Side chains at the interface of a minibinder and a FitA-like antitoxin

The target is an antitoxin FitA-like ribbon-helix-helix domain-containing protein from Microbacteriaceae, and the sequence used may be one domain of it. The site consists mainly of two helical stretches and the loop between them, where hydrophobic side chains lie among many charged ones, especially arginines.

Target sequence: MLQVRNLPDDVHAKLKARAAAERMTLSDYVARELAKLVEYRSNAEILQALRARNLERRGGVPPTPEEVEAEKQAIVDAIRAERESR

The starting minibinder, 91 residues long: SKTEELQNFLDEFYSDLLDLFDDVDGKADDMIELLGSVKDKRLLRKAAKRAMEILQVQHDHADELDISEETFEKISIFMIDIYERLEEILQ

Here is the predicted structure of the unmutated complex.
Amino acid sequence: MLQVRNLPDDVHAKLKARAAAERMTLSDYVARELAKLVEYRSNAEILQALRARNLERRGGVPPTPEEVEAEKQAIVDAIRAERESR
Amino acid sequence: SKTEELQNFLDEFYSDLLDLFDDVDGKADDMIELLGSVKDKRLLRKAAKRAMEILQVQHDHADELDISEETFEKISIFMIDIYERLEEILQ
Repeated sequence: MLQVRNLPDDVHAKLKARAAAERMTLSDYVARELAKLVEYRSNAEILQALRARNLERRGGVPPTPEEVEAEKQAIVDAIRAERESR
Repeated sequence: SKTEELQNFLDEFYSDLLDLFDDVDGKADDMIELLGSVKDKRLLRKAAKRAMEILQVQHDHADELDISEETFEKISIFMIDIYERLEEILQ
């Protein structure tokens, strides 16, 4: 059970309207939005940790934007070639 | 194994990219054009979710993956970049 005290009236009204627009109860809508909030922070922590690991391995020198774009282009080219061969 | 799990997620992500190309009728010359031209946002959300699943396996199970550190890094750099680009588009 989660209780929220002193929720401003305008915030409460907006949440009710948004829940109704999606044909959800207020509780279900808020629970969904809180789950998204928690997931977002976890995702950000994952990105930060992997960036730190990669940077440490590279001795503090990040990959250049050109290097990253080249890897993306190689994948695009491979997909295009596969599509054309089917 | 966790290495097999990662490989399966990567195969599924490649399939997600094929679905994106189909949405634009193959008319994209680079990743920026591809992601920006997709009309069906559900496909973009699916790809973003898959990219994060891959990143989560890398984060949680790094020591259990039987891949070189070079390969590990290439995957994470690529997936981080794609994930963040997709999130920008989906905002």

All structures and effects on binding described here are computed, not measured. Each round edits the parent sequence, meaning the best design so far, and is compared with it.

1. I77N/F78T leaves the ranking about the same. In binder helix 4, Asn77 trades packing against target Pro63 for a hydrogen bond to target Asn54, while Thr78 only grazes the target's Lys72 and Ile75, where the phenylalanine rested. New polar contacts, including a salt bridge from binder Lys74 to target Glu71, may offset the lost packing. Neither edit is kept.

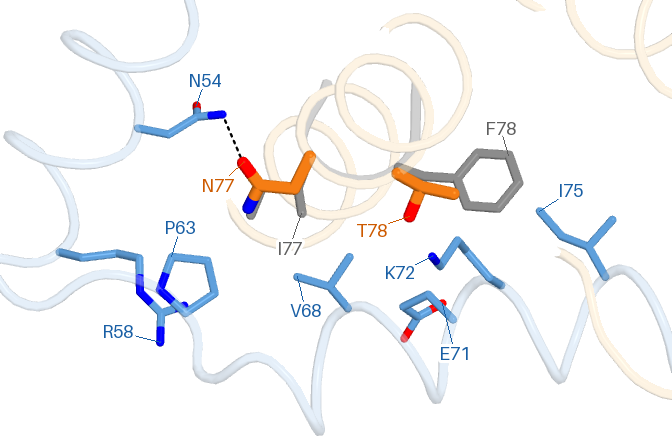
I77N/F78T, with old side chains in gray, new ones in orange and target residues, including Asn54, Pro63, Lys72 and Ile75, in blue. Only one of the repeated predictions is pictured each time, with dashes for its possible hydrogen bonds; only those that persist from model to model count as bonds in the text.

2. E69D has a neutral predicted effect. The shorter acid in helix 4 forms its salt bridge with target Arg57 instead of Arg53, so one arginine seems to serve as well as the other. The parent sequence stays.

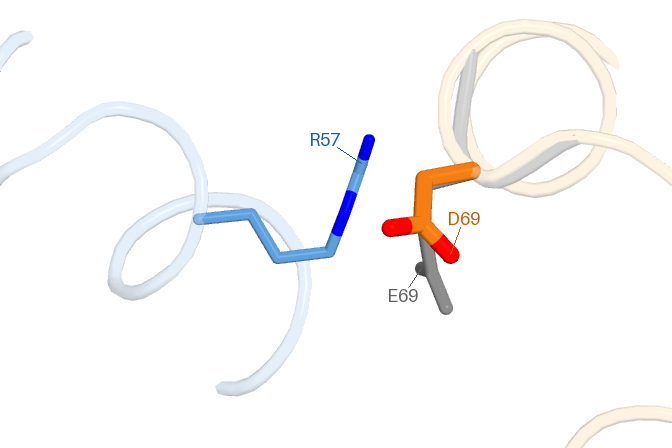
E69D beside target Arg57, with the old binder laid onto the new pose.

3. M31W comes out level in the prediction. Tryptophan in helix 2 lies against the same target residues as methionine, Lys72 and Val76, while contacts elsewhere are both gained and lost. The extra bulk brings no apparent benefit and is not retained.

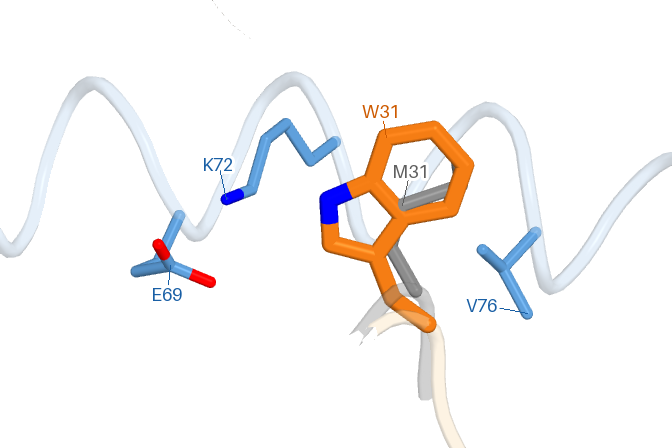
M31W with target Glu69, Lys72 and Val76.

4. S76K ranks far worse and is dropped. The serine in helix 4 hydrogen-bonds to target Asn54, whereas the lysine variant cannot be placed reliably on the target. A long, positive side chain plausibly suits this spot poorly, given nearby target Arg53.

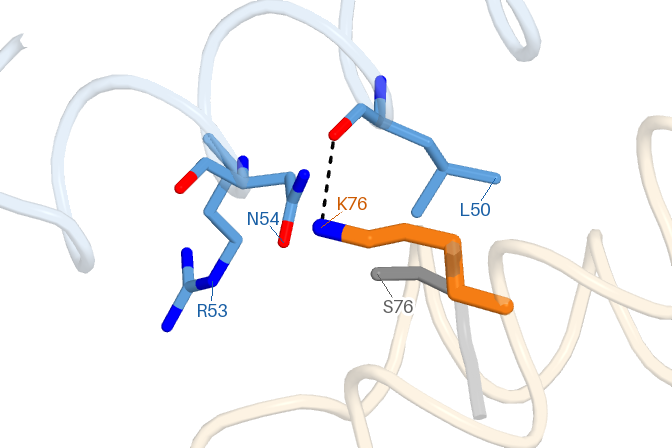
S76K with target Leu50, Arg53 and Asn54.

5. E73W ranks about the same. This helix 4 position gives up salt bridges to target Arg57 and Arg58, and the ring lies against target Asn54, Arg58 and Pro63. Packing may compensate for the lost charge pairing, but the parent sequence is unchanged.

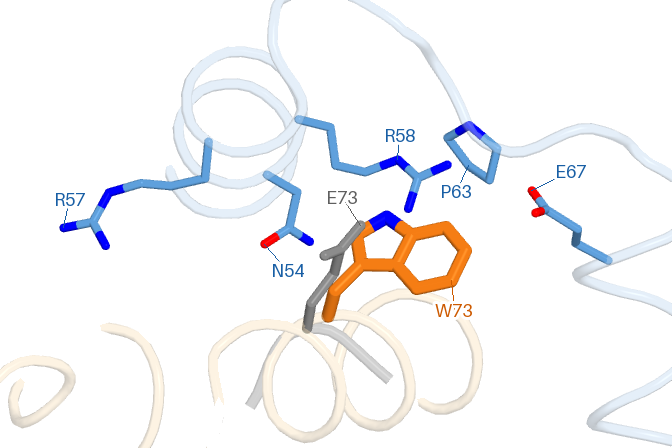
E73W among target Asn54, Arg57, Arg58 and Pro63.

6. Q58I/E84K is predicted to bind far more weakly. In the parent sequence, Gln58 of helix 3 touches target Leu50, and Glu84 of helix 4 touches target Leu47 and pairs with target Arg51. The variant yields no dependable complex. Charge reversal beside that arginine is a likely cause, though the edits are not separated, and both are discarded.

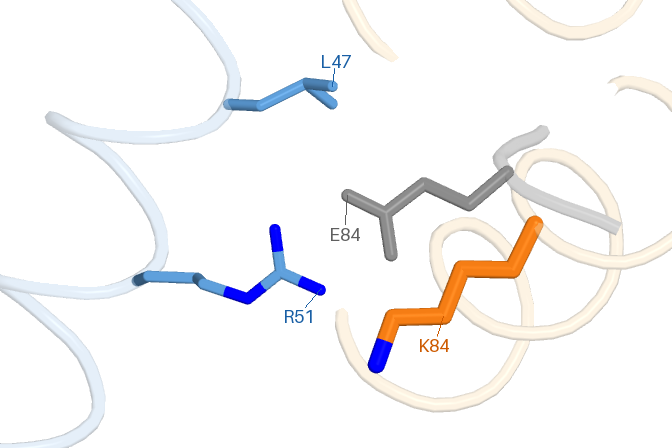
E84K near target Leu47 and Arg51, with the variant laid onto the earlier design's pose.

7. F72S/S76Y comes out behind in the prediction. Helix 4 loses the phenylalanine that covers target Leu50 and Arg53, and Ser72 hydrogen-bonds to that arginine instead. Binder Tyr76 now reaches both residues and bonds to the backbone of target Asn54. The relocated ring apparently does not replace the original arrangement, so the parent sequence stands.

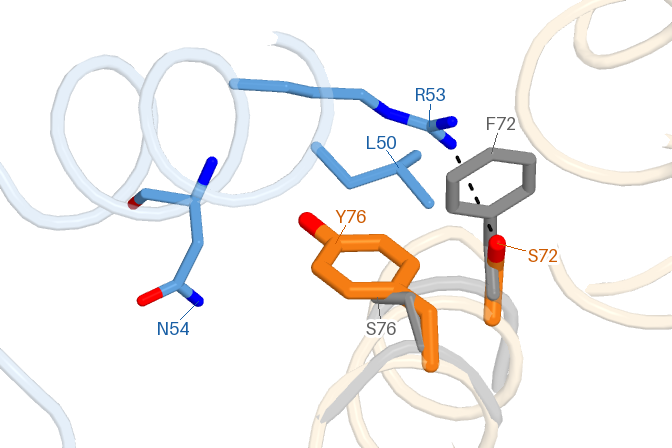
F72S/S76Y with target Leu50, Arg53 and Asn54.

8. The predicted effect of Y83E is strongly negative. The tyrosine in helix 4 hydrogen-bonds to target Asn43 and rests on target Leu47; with glutamate, the binder's placement is uncertain. A carboxylate is probably a poor substitute for a ring against leucine, and the tyrosine stays.

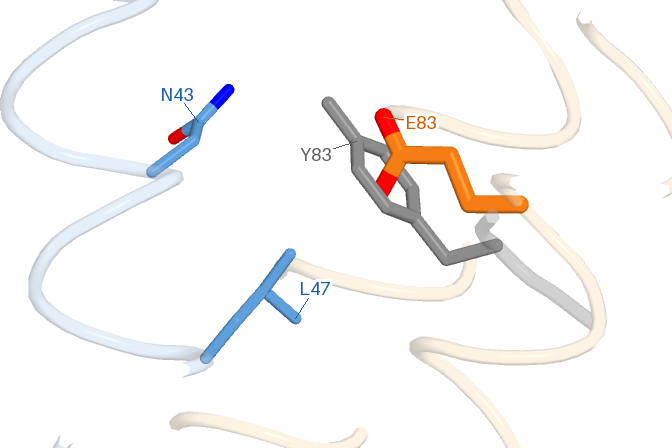
Y83E near target Asn43 and Leu47, with the variant superimposed on the earlier design's pose.

9. G26E/D29P makes little difference to the ranking. In this binder loop, Glu26 finds no lasting partner, and Pro29 loses the aspartate's salt bridge to target Arg80 and a backbone hydrogen bond with target Gln73. The contacts do not explain why these losses are tolerated. The edits are set aside.

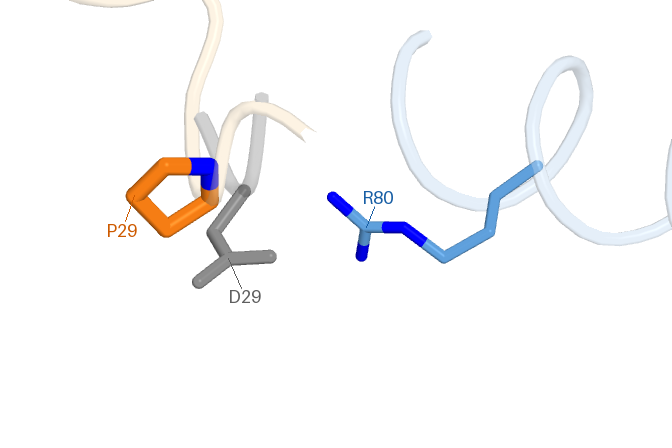
D29P beside target Arg80.

10. E73D/F78A ranks worse and is not carried forward. In the parent sequence, Glu73 pairs with target Arg57 and Arg58, and Phe78 covers target Lys72 and Ile75. Shortening both helix 4 side chains may leave too little contact, but there is no trustworthy pose to confirm this.

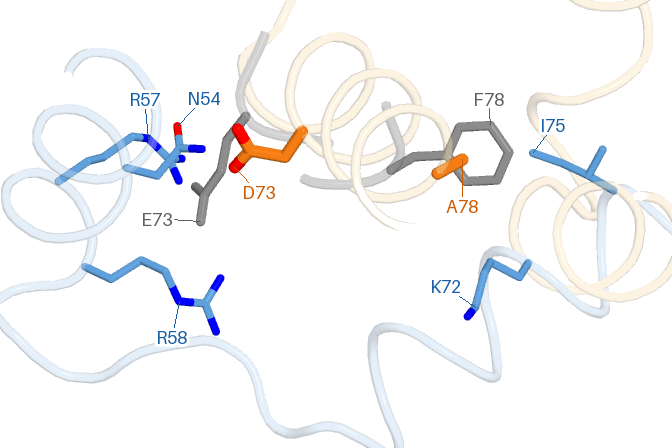
E73D/F78A near target Arg57, Arg58, Lys72 and Ile75, with the variant laid onto the earlier design's pose.

11. L18D is predicted to bind far more tightly. Leucine in helix 1 leans on target Ile79, whereas aspartate forms salt bridges with target Arg83 and Arg86 and a backbone hydrogen bond with Arg83. Pairing with these arginines appears to outweigh both the nearby negative charge of target Glu82 and the hydrogen bonds lost by binder Tyr14 and Ala28. This variant becomes the parent sequence.

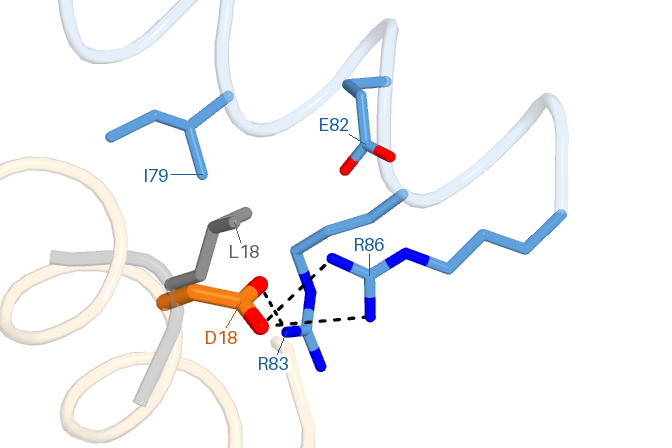
L18D with target Ile79, Glu82, Arg83 and Arg86.

12. D22M/D81V comes out far behind in the prediction. Met22 in helix 1 loses the salt bridge to target Arg83. Val81 in helix 4 still touches target Lys72 but cannot pair with its charge, and no longer reaches target Val68. Binder Leu17 and Phe21 also lose contact with target Ile79. The missing charge pairs probably matter, although their shares are unknown, and both aspartates stay.

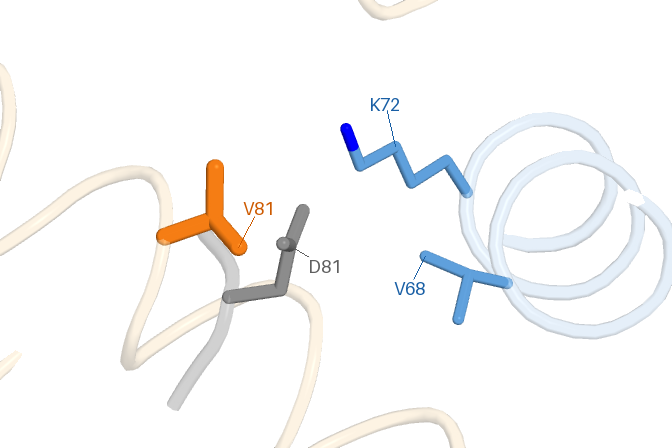
D81V with target Val68 and Lys72.

13. D30T/I32D has a positive predicted effect. Binder loop position 30 only brushes target Gln73 and Val76, before and after. In helix 2, Asp32 replaces a scarcely engaged isoleucine and forms a salt bridge with target Lys72, despite lying near target Glu69. That bridge is a plausible reason, but packing also shifts elsewhere and neither edit is tested alone. Both enter the parent sequence.

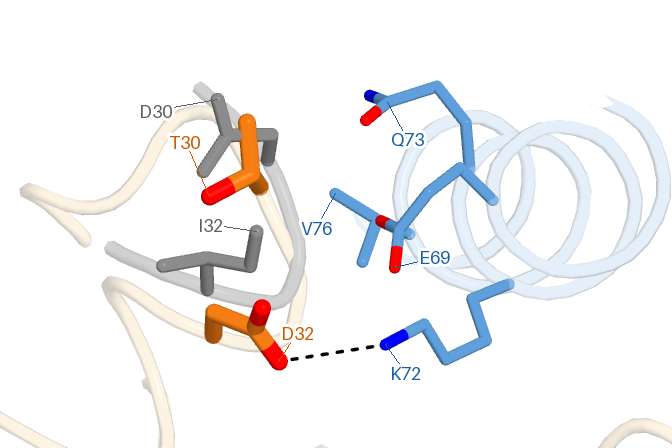
D30T/I32D with target Glu69, Lys72, Gln73 and Val76.

14. E73D/F78V ranks better, and both edits are kept. Binder Asp73 preserves the salt bridges to target Arg57 and Arg58, while Val78 touches target Lys72 as well as the phenylalanine's current partners, Glu71 and Ile75. The contrast with round 10 suggests that valine supplies packing that alanine cannot. However, the parent sequence has changed in between, so the comparison does not isolate valine.

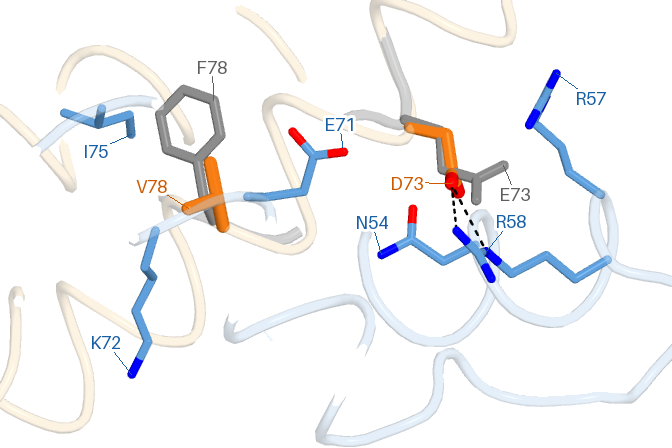
E73D/F78V with target Arg57, Arg58, Glu71, Lys72 and Ile75.

15. A28L leaves predicted binding essentially unchanged. This binder loop position goes from a glancing contact with target Arg80 to a backbone hydrogen bond, but the larger side chain finds no packing partner on the target. Alanine stays.

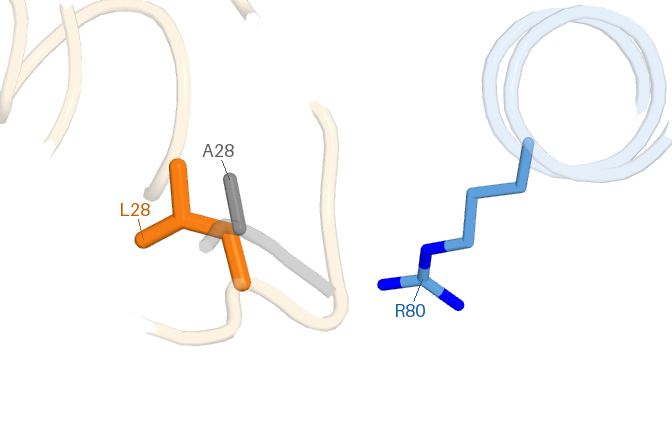
A28L beside target Arg80.

16. V78K/E84Y comes out even in the prediction. In helix 4, Lys78 gains a salt bridge to target Glu71 and loses contact with target Lys72. Binder Tyr84 remains against target Leu47 and replaces the salt bridge to target Arg51 with a hydrogen bond. The gains and losses may cancel, and neither edit is adopted.

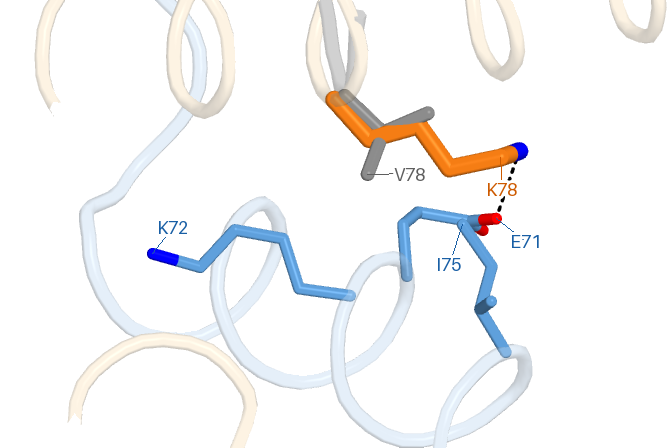
V78K with target Glu71, Lys72 and Ile75.

17. E5Q/I77T ranks alongside the parent sequence and is not kept. Position 5 in helix 1 has no persistent target contact in either form. Thr77 in helix 4 still touches target Pro63 and hydrogen-bonds to target Asn54, perhaps making up for its reduced packing.

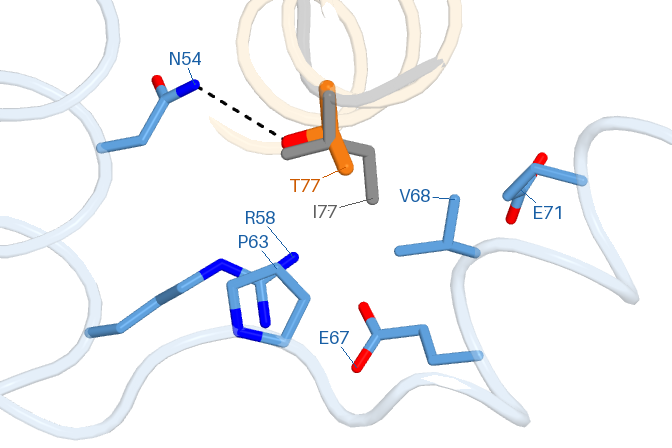
I77T with target residues including Asn54, Pro63 and Glu67.

The best design overall comes from round 14. It carries L18D/D30T/I32D/E73D/F78V, ranks far better than the start and has a confidently predicted interface.

Final sequence: SKTEELQNFLDEFYSDLDDLFDDVDGKADTMDELLGSVKDKRLLRKAAKRAMEILQVQHDHADELDISEETFDKISIVMIDIYERLEEILQ

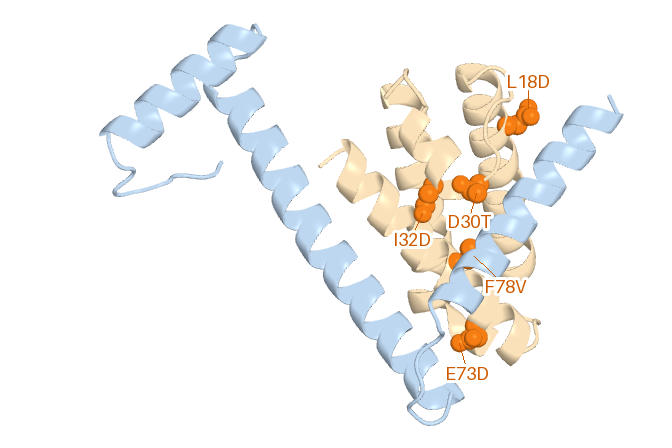
The whole final complex, with the target in pale blue, the binder in pale orange and side chains that differ from the start as orange spheres.

The predictions favor a binder that sets acidic side chains against this target's basic ones. The clearest case is binder Asp18, facing target Arg83 and Arg86. Paired edits also support binder Asp22 at target Arg83, binder Asp32 and Asp81 around target Lys72, and binder Asp73 at target Arg57 and Arg58, although tryptophan is tolerated at position 73.

They also favor keeping the packing between these charge pairs. Binder Phe72 and Tyr83 place rings against target Leu50 and Leu47, respectively, and the small binder Ser76 hydrogen-bonds to target Asn54. In the modelled complex, binder Met52, Leu55 and Ile80 help cover the same target helix, while binder Tyr14, Leu17 and Phe21 surround target Ile79, though these positions are never varied. At binder position 78, the preferred design has a compact valine against target Ile75.

The predictions argue against lysine at binder position 76 and glutamate at 83. With less certainty, since the edits come in pairs, they also disfavor lysine at 84, alanine at 78, moving the ring from 72 to 76, and replacing the acids at 22 and 81 with hydrophobic residues. Extra bulk at 28, 31 or 73 brings no predicted gain.